# Nanobody mutations at an interface with lipoate–protein ligase

The target was lipoate–protein ligase from an Altiarchaeota archaeon.

Target sequence: MELHEVDHKVPNGKLIRIKAALMGNSIQQITITGDFFLHPEERIVELERVLVGYEVDERKITSITNRILSGTTMVGISSNELTKAIMKLRSI

Starting nanobody, numbered sequentially along the chain: DVQLVESGGGLVQPGGSLRLSCAASESILSLKYVAWYRQGPGEQRELVAVILGNGITYYADSVKGRFTISRDNAKNMVYLLMSNLRPEDTAVYYCNRSSLGPWGQGTQVTVSS

Structure prediction before any mutation:
Amino acid sequence: MELHEVDHKVPNGKLIRIKAALMGNSIQQITITGDFFLHPEERIVELERVLVGYEVDERKITSITNRILSGTTMVGISSNELTKAIMKLRSI
Amino acid sequence: DVQLVESGGGLVQPGGSLRLSCAASESILSLKYVAWYRQGPGEQRELVAVILGNGITYYADSVKGRFTISRDNAKNMVYLLMSNLRPEDTAVYYCNRSSLGPWGQGTQVTVSS
Repeated sequence: MELHEVDHKVPNGKLIRIKAALMGNSIQQITITGDFFLHPEERIVELERVLVGYEVDERKITSITNRILSGTTMVGISSNELTKAIMKLRSI
Repeated sequence: DVQLVESGGGLVQPGGSLRLSCAASESILSLKYVAWYRQGPGEQRELVAVILGNGITYYADSVKGRFTISRDNAKNMVYLLMSNLRPEDTAVYYCNRSSLGPWGQGTQVTVSS
């Protein structure tokens, strides 16, 4: 079990911080925080929950993030930038 | 831990203006954002406007061009200036730092001739 923390600054936007526990390339736990606005807030919690058990794979992460965050209001971030932040977890 | 209290609601005619206030119990500089929501009769609470700590704002489509959110850091206040009000803007208005609650009492805005 490897612990990771990555920061992703959105150009002209806000900071996204990802804290995750990985087993190999598989997400065991993930927390997404930052100084952005996302409404309804519950969608971030849902995204954190759904990502557990998936590998850090761009196609899968993009698909999940887009699906869970569909219809949300985001200020200072976007689904694409959040995917980029999560993909920073992929092995050094 | 920061308490937010809404005020400034009232009865106004269509086309009128009203300024709502959101008073914070301590410095708003520590808040990532403050948002205004509203709940009309029989409706779910909906997002109206947001101001982030760095001044970035967002407005729901239904209020763009008519409402302005602003903040006064020295007074620990966030304001919602509502112009060209319509009957559809009738609602209880809430300010909050989280859509998960807890919610205050809100302030009633009624737009009626």

All structures and binding effects described here were predicted by a model, and experiments might show otherwise.

## CDR1 and CDR3 near target residues F37 to E42

The first variant combined A35F and S99R on the starting nanobody, the initial baseline. In CDR1, A35 had grazed target F37, while the backbone of S99 in CDR3 had hydrogen-bonded to target E41. Predicted affinity fell sharply, and both mutations were discarded. The complex could not be modelled reliably, so no contacts were available to explain the loss.

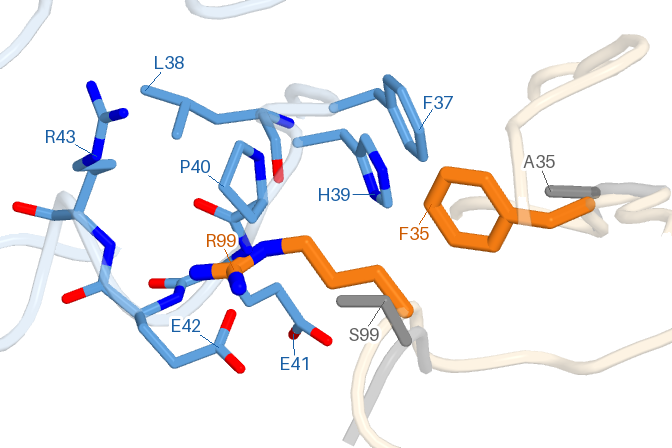
A35F and S99R laid onto the baseline pose near target F37, H39 and E41, with old side chains gray, new ones orange and target residues blue. These views use one predicted model apiece and draw its polar contacts as dashes; the text goes by what most predictions agree on, which may be fewer bonds.

L100H replaced a CDR3 leucine that lay against target E41 and E42. Predicted affinity was essentially unchanged, and leucine stayed. Histidine met the same glutamates, while a hydrogen bond to target E41 passed from binder S98 to S99, suggesting that this acidic edge accepted either side chain.

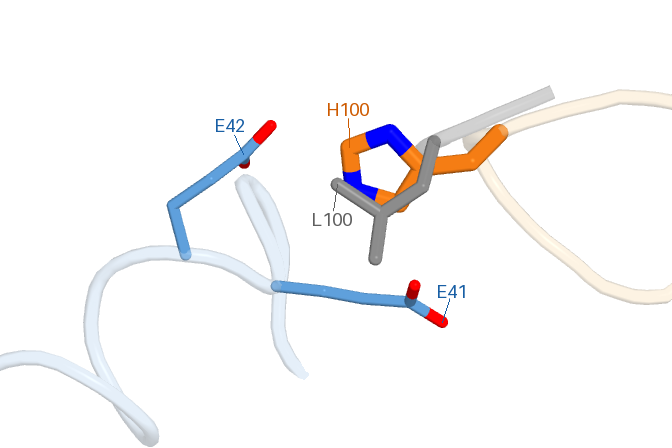
L100H beside target E41 and E42.

## The CDRs around target V75 and F37

I56L and Y58G were made together in CDR2, where I56 had only brushed target V75 and Y58 had rested on target T73 and V75. Predicted affinity rose substantially, making this the baseline. L56 now sat against target V75, which G58 scarcely reached, and binder L52 gained contact with target F37. Binder S99 replaced S98 in bonding to target E41, while binder Y37 and L100 lost their packing against target H39 and E41, respectively. Removing the tyrosine ring may have let the leucines settle onto the hydrophobic surface, although neither mutation was tested alone here.

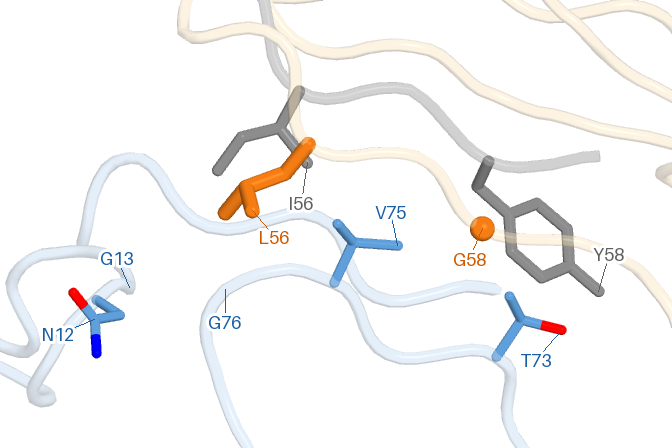
I56L and Y58G near target T73, V75 and G76.

The next variant paired K32R in CDR1 with S99Q. In the baseline, K32 lay against target D35 and S99 hydrogen-bonded to target E41. Predicted affinity rose, and both mutations were carried forward. R32 bonded to the backbone of target G34. Q99 fitted against target F37, H39 and E41, hydrogen-bonding to H39 and to the backbone of L38 and E41. Glutamine's longer reach, with an amide that both donates and accepts hydrogen bonds, probably suited this stretch.

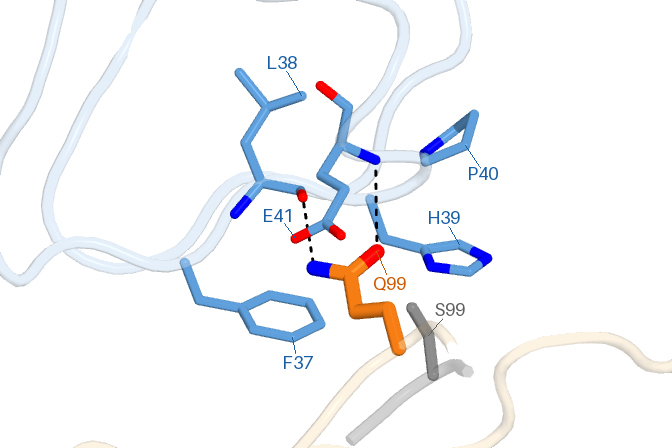
S99Q alongside target F37, L38, H39 and E41.

L56E and Y59M altered the CDR2 leucine resting on target V75 and a tyrosine at the fringe of target T73. A large fall in predicted affinity ruled the pair out. E56 only skimmed target K14, V75 and G76, M59 stayed peripheral, and binder L52 lost contact with target K14. Placing a carboxylate beside a nonpolar valine was the likelier cause, though it was not isolated.

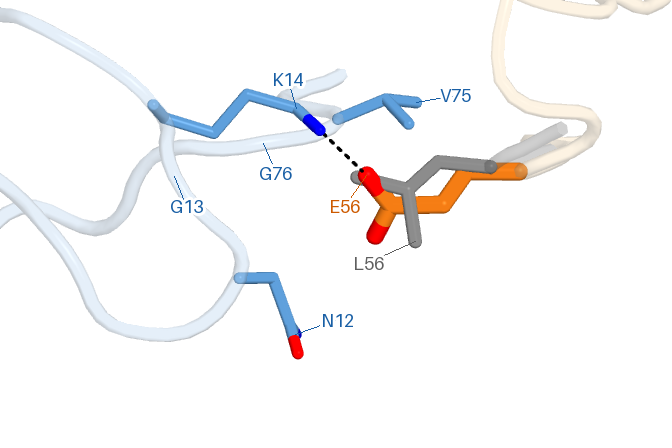
L56E near target K14, V75 and G76.

L29S, at a CDR1 position without persistent target contact, accompanied Q99S, which reverted the glutamine bonded to target L38, H39 and E41. Predicted affinity fell, and the baseline stood. S29 likewise found no steady partner, and S99 made only a hydrogen bond to target E41. Serine was probably too short to replace the glutamine's network, although an effect of L29S could not be excluded.

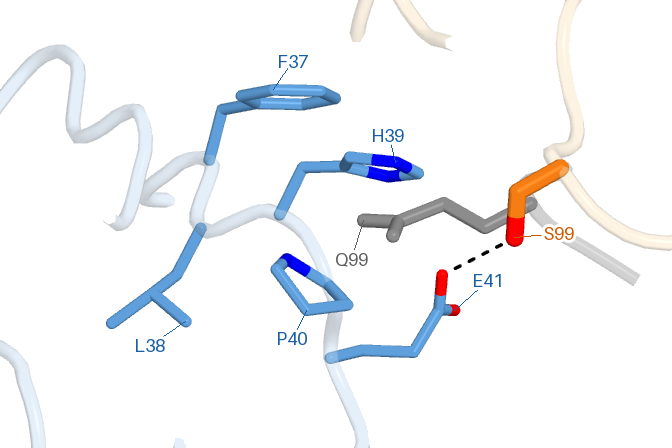
Q99S alongside target F37, L38, H39 and E41.

T57I changed a CDR2 threonine in glancing contact with target V75. With predicted affinity about level, threonine was retained. Isoleucine made the same marginal contact, so its added hydrophobicity apparently went unused.

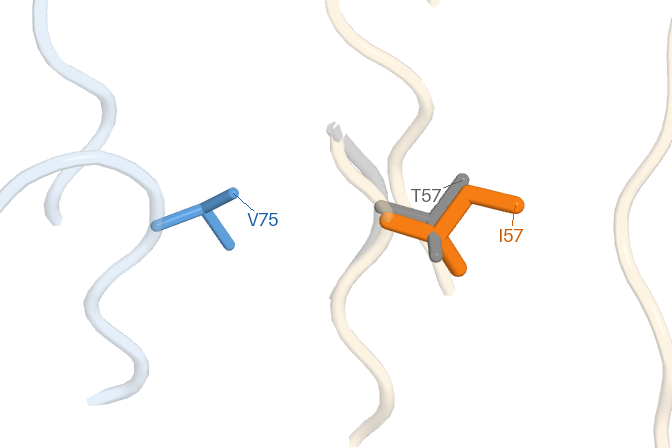
T57I beside target V75.

## CDR2 and its neighbours around target K14, F37 and V75

G53N added a side chain where a CDR2 glycine had made no lasting target contact. The mutation raised predicted affinity and joined the baseline. N53 hydrogen-bonded to target K14, and the gain plausibly came from giving that lysine a compact polar partner.

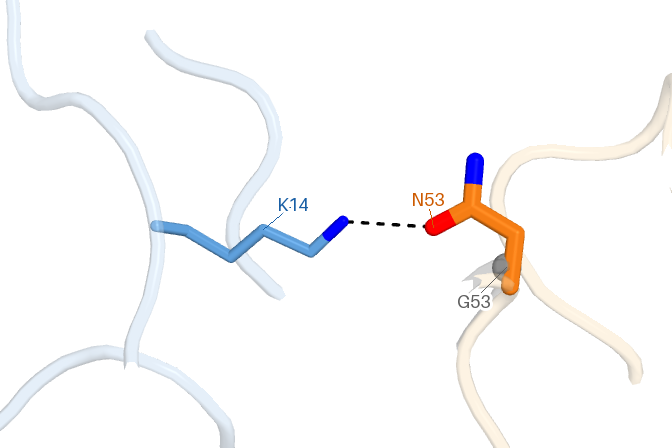
G53N beside target K14.

R32K was then combined with L56Y. In this baseline R32 bonded to the backbone of target F36, and L56 still lay on target V75. Predicted affinity fell, so neither was kept. K32 bonded to the backbone of target G34 instead, while Y56 contacted target V75 and N12 and bonded to the N12 backbone. These contacts did not explain the decline, but showed that an added hydrogen bond did not guarantee a gain.

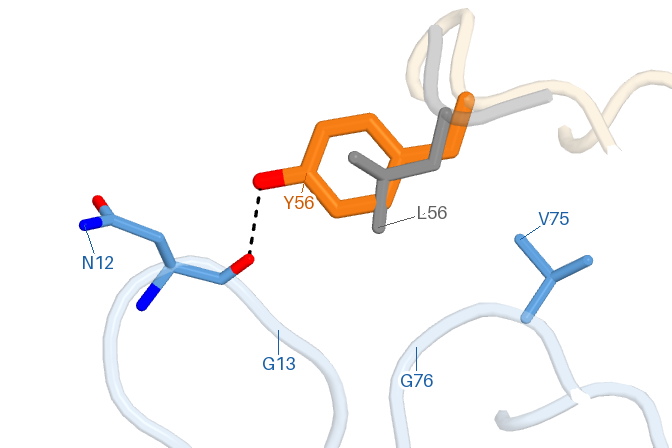
L56Y near target N12 and V75.

L52V and T57D changed the CDR2 leucine spanning target K14, F37 and V75 and the threonine at the edge of V75. The variant was dropped after a steep fall in predicted affinity. V52 retained only target V75, and D57 remained marginal. Valine seemed too short to bridge the patch, and the new charge may have added a penalty.

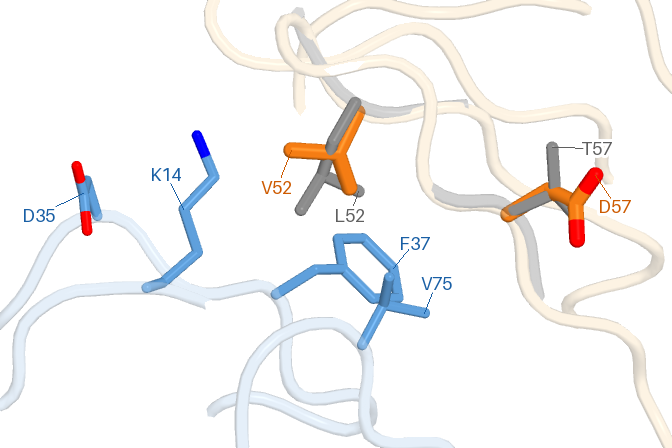
L52V and T57D with target K14, F37 and V75.

Y33R in CDR1 and V50I in CDR2 replaced two residues that both leaned on target F37. Predicted affinity fell markedly, leaving the baseline in place. Both new side chains still met F37, but binder R32 lost its bond to target F36, and binder L52 and N54 lost contact with target F37 and K14, respectively. Altered shape or charge around the phenyl ring may have displaced neighbouring residues.

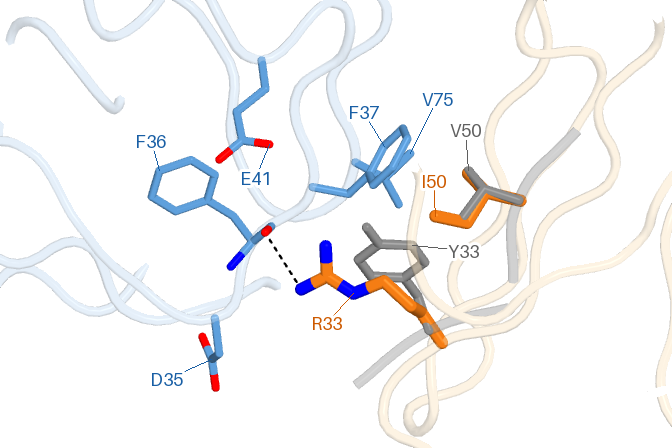
Y33R and V50I around target F36 and F37.

L56I alone restored the starting residue in place of the leucine on target V75. It lowered predicted affinity and was not adopted. Isoleucine still contacted V75, and binder R32 gained a bond to the backbone of target G34, so the contacts offered no clear explanation. Branching nearer the backbone may have fitted less well.

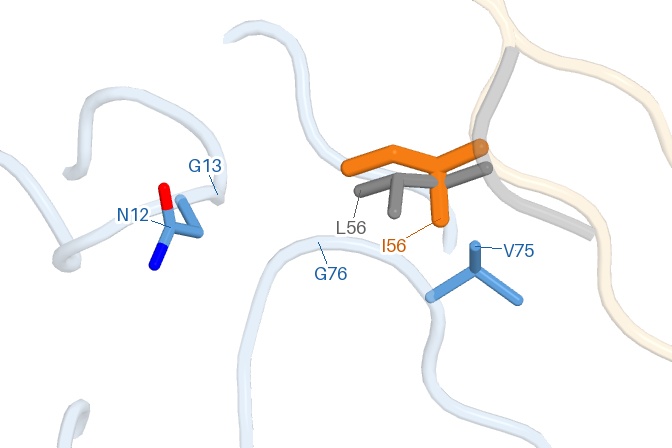
L56I near target N12, V75 and G76.

N53Y and L100F replaced the asparagine bonded to target K14 and a leucine that by now only brushed target E41 and E42. Predicted affinity fell far below the baseline, and both were rejected. Y53 lay against target D35, F100 met target E41, and binder R32 gained a bond to the target G34 backbone. Target K14, however, lost both its hydrogen bond and its contacts with binder L52 and N54, which probably outweighed those additions.

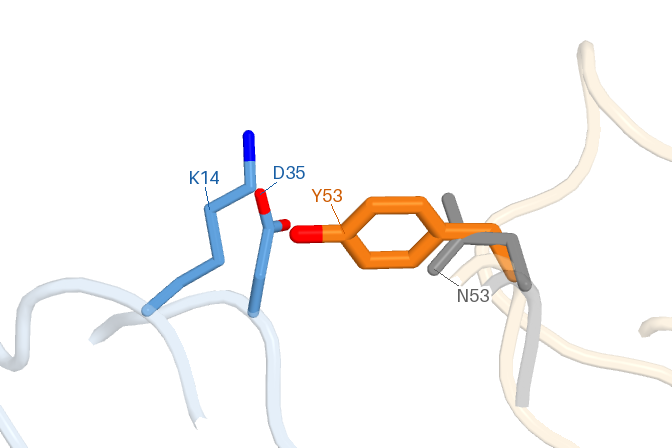
N53Y with target K14 and D35.

L52T put a small polar residue in place of the leucine touching target K14, F37 and V75. Predicted affinity fell, and leucine remained. T52 kept K14 and V75 but no longer reached F37. New hydrogen bonds from binder R32 to the target G34 backbone and from binder N54 to target K14 apparently did not repay the lost hydrophobic contact.

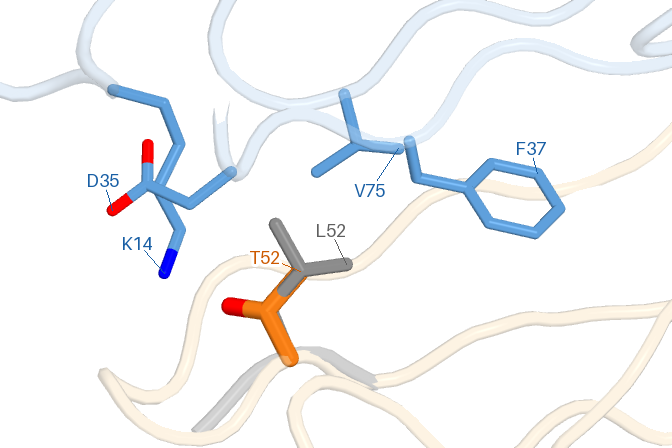
L52T with target K14, F37 and V75.

L52R exchanged the same bridge across target K14, F37 and V75 for a long, charged side chain. The fall in predicted affinity was large, and the mutation was set aside. No dependable binding geometry emerged. Arginine might have been ill suited to a nonpolar patch bordered by a lysine.

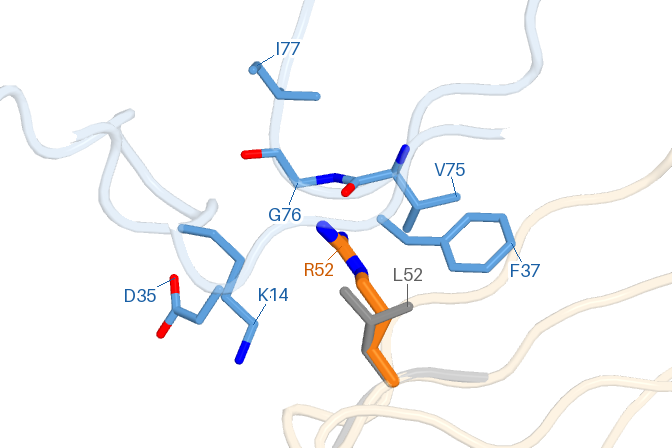
L52R laid onto the baseline pose near target K14, F37 and V75.

## Positions surrounding target F37 and H39

L52V was next paired with Q99K. L52 had spanned target K14, F37 and V75, while Q99 had touched F37 and bonded to target L38, H39 and E41. Predicted affinity fell heavily, and the baseline was retained. V52 again held only V75. K99 contacted target H39 and E41 and formed a salt bridge with target E42, but lacked the glutamine's hydrogen bonds. The charge pair seemingly could not offset the losses at both positions.

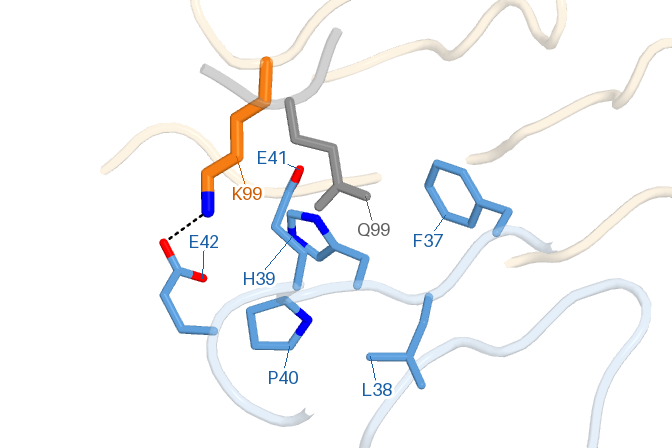
Q99K alongside target H39, E41 and E42.

Y33D and G58H replaced the tyrosine against target F37 and the glycine just within reach of target V75. This variant, too, was discarded after a sharp fall in predicted affinity. The model could not place it with confidence. Loss of aromatic contact at binder position 33 and renewed bulk at 58 were both possible causes.

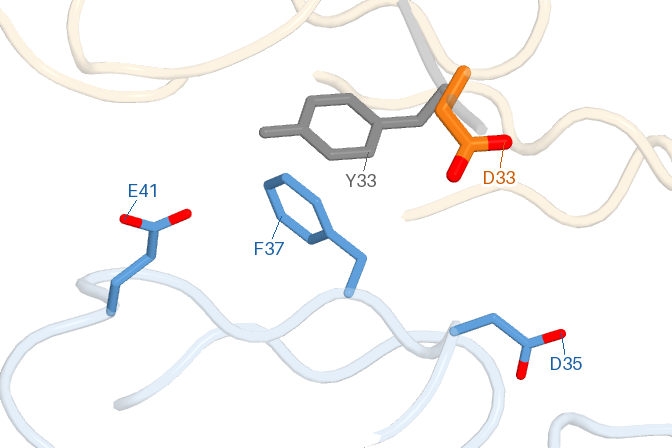
Y33D laid onto the baseline pose near target D35, F37 and E41.

V50I and G58R enlarged the valine against target F37 and the glycine near target V75. Predicted affinity fell greatly, and neither was carried forward. The binding orientation was uncertain, leaving no contacts to interpret. Crowding was plausible, but could not be assigned to either mutation.

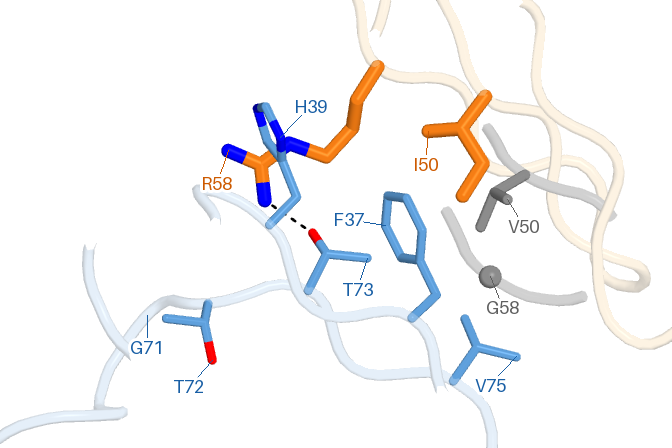
V50I and G58R with target F37, H39, T73 and V75.

## The complete interface

The best design carried K32R, G53N, I56L, Y58G and S99Q. Its predicted affinity was far above that of the starting nanobody, and its interface was modelled with confidence.

Final sequence: DVQLVESGGGLVQPGGSLRLSCAASESILSLRYVAWYRQGPGEQRELVAVILNNGLTGYADSVKGRFTISRDNAKNMVYLLMSNLRPEDTAVYYCNRSQLGPWGQGTQVTVSS

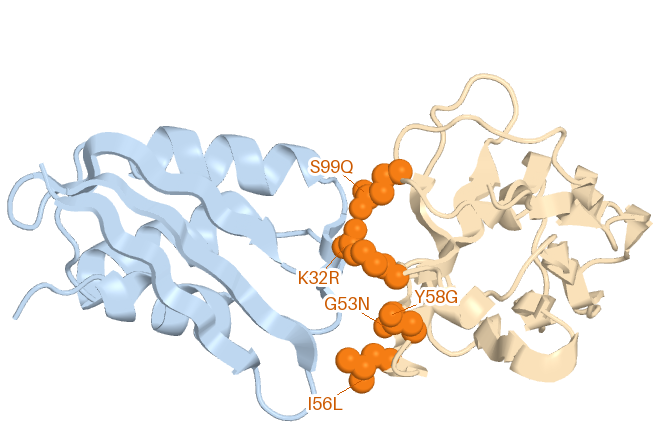
The final complex, with the target pale blue, the binder pale orange and side chains that differ from the start as orange spheres.

The predictions favored a closely fitted hydrophobic surface over target F37 and V75. Binder Y33, V50 and framework L47 surrounded F37, with L47 also reaching target H39 and T73. Leucine was preferred at binder position 52, where it bridged target K14, F37 and V75, and at 56, where even isoleucine did less well. Glycine appeared to suit position 58, although it was only varied alongside other mutations.

Around this core, the predictions favored neutral amides: asparagine at binder position 53 for target K14, and glutamine at 99 for target H39 and the nearby backbone. Binder R32 supplied another bond to the target backbone, though the evidence for positions 32 and 99 came from paired mutations. The changes to avoid, on these predictions, were shortening L52, introducing charge at the hydrophobic positions 33, 52 and 56, adding bulk at 50 or 58, and trading the amides' hydrogen bonds for an aromatic contact or a salt bridge.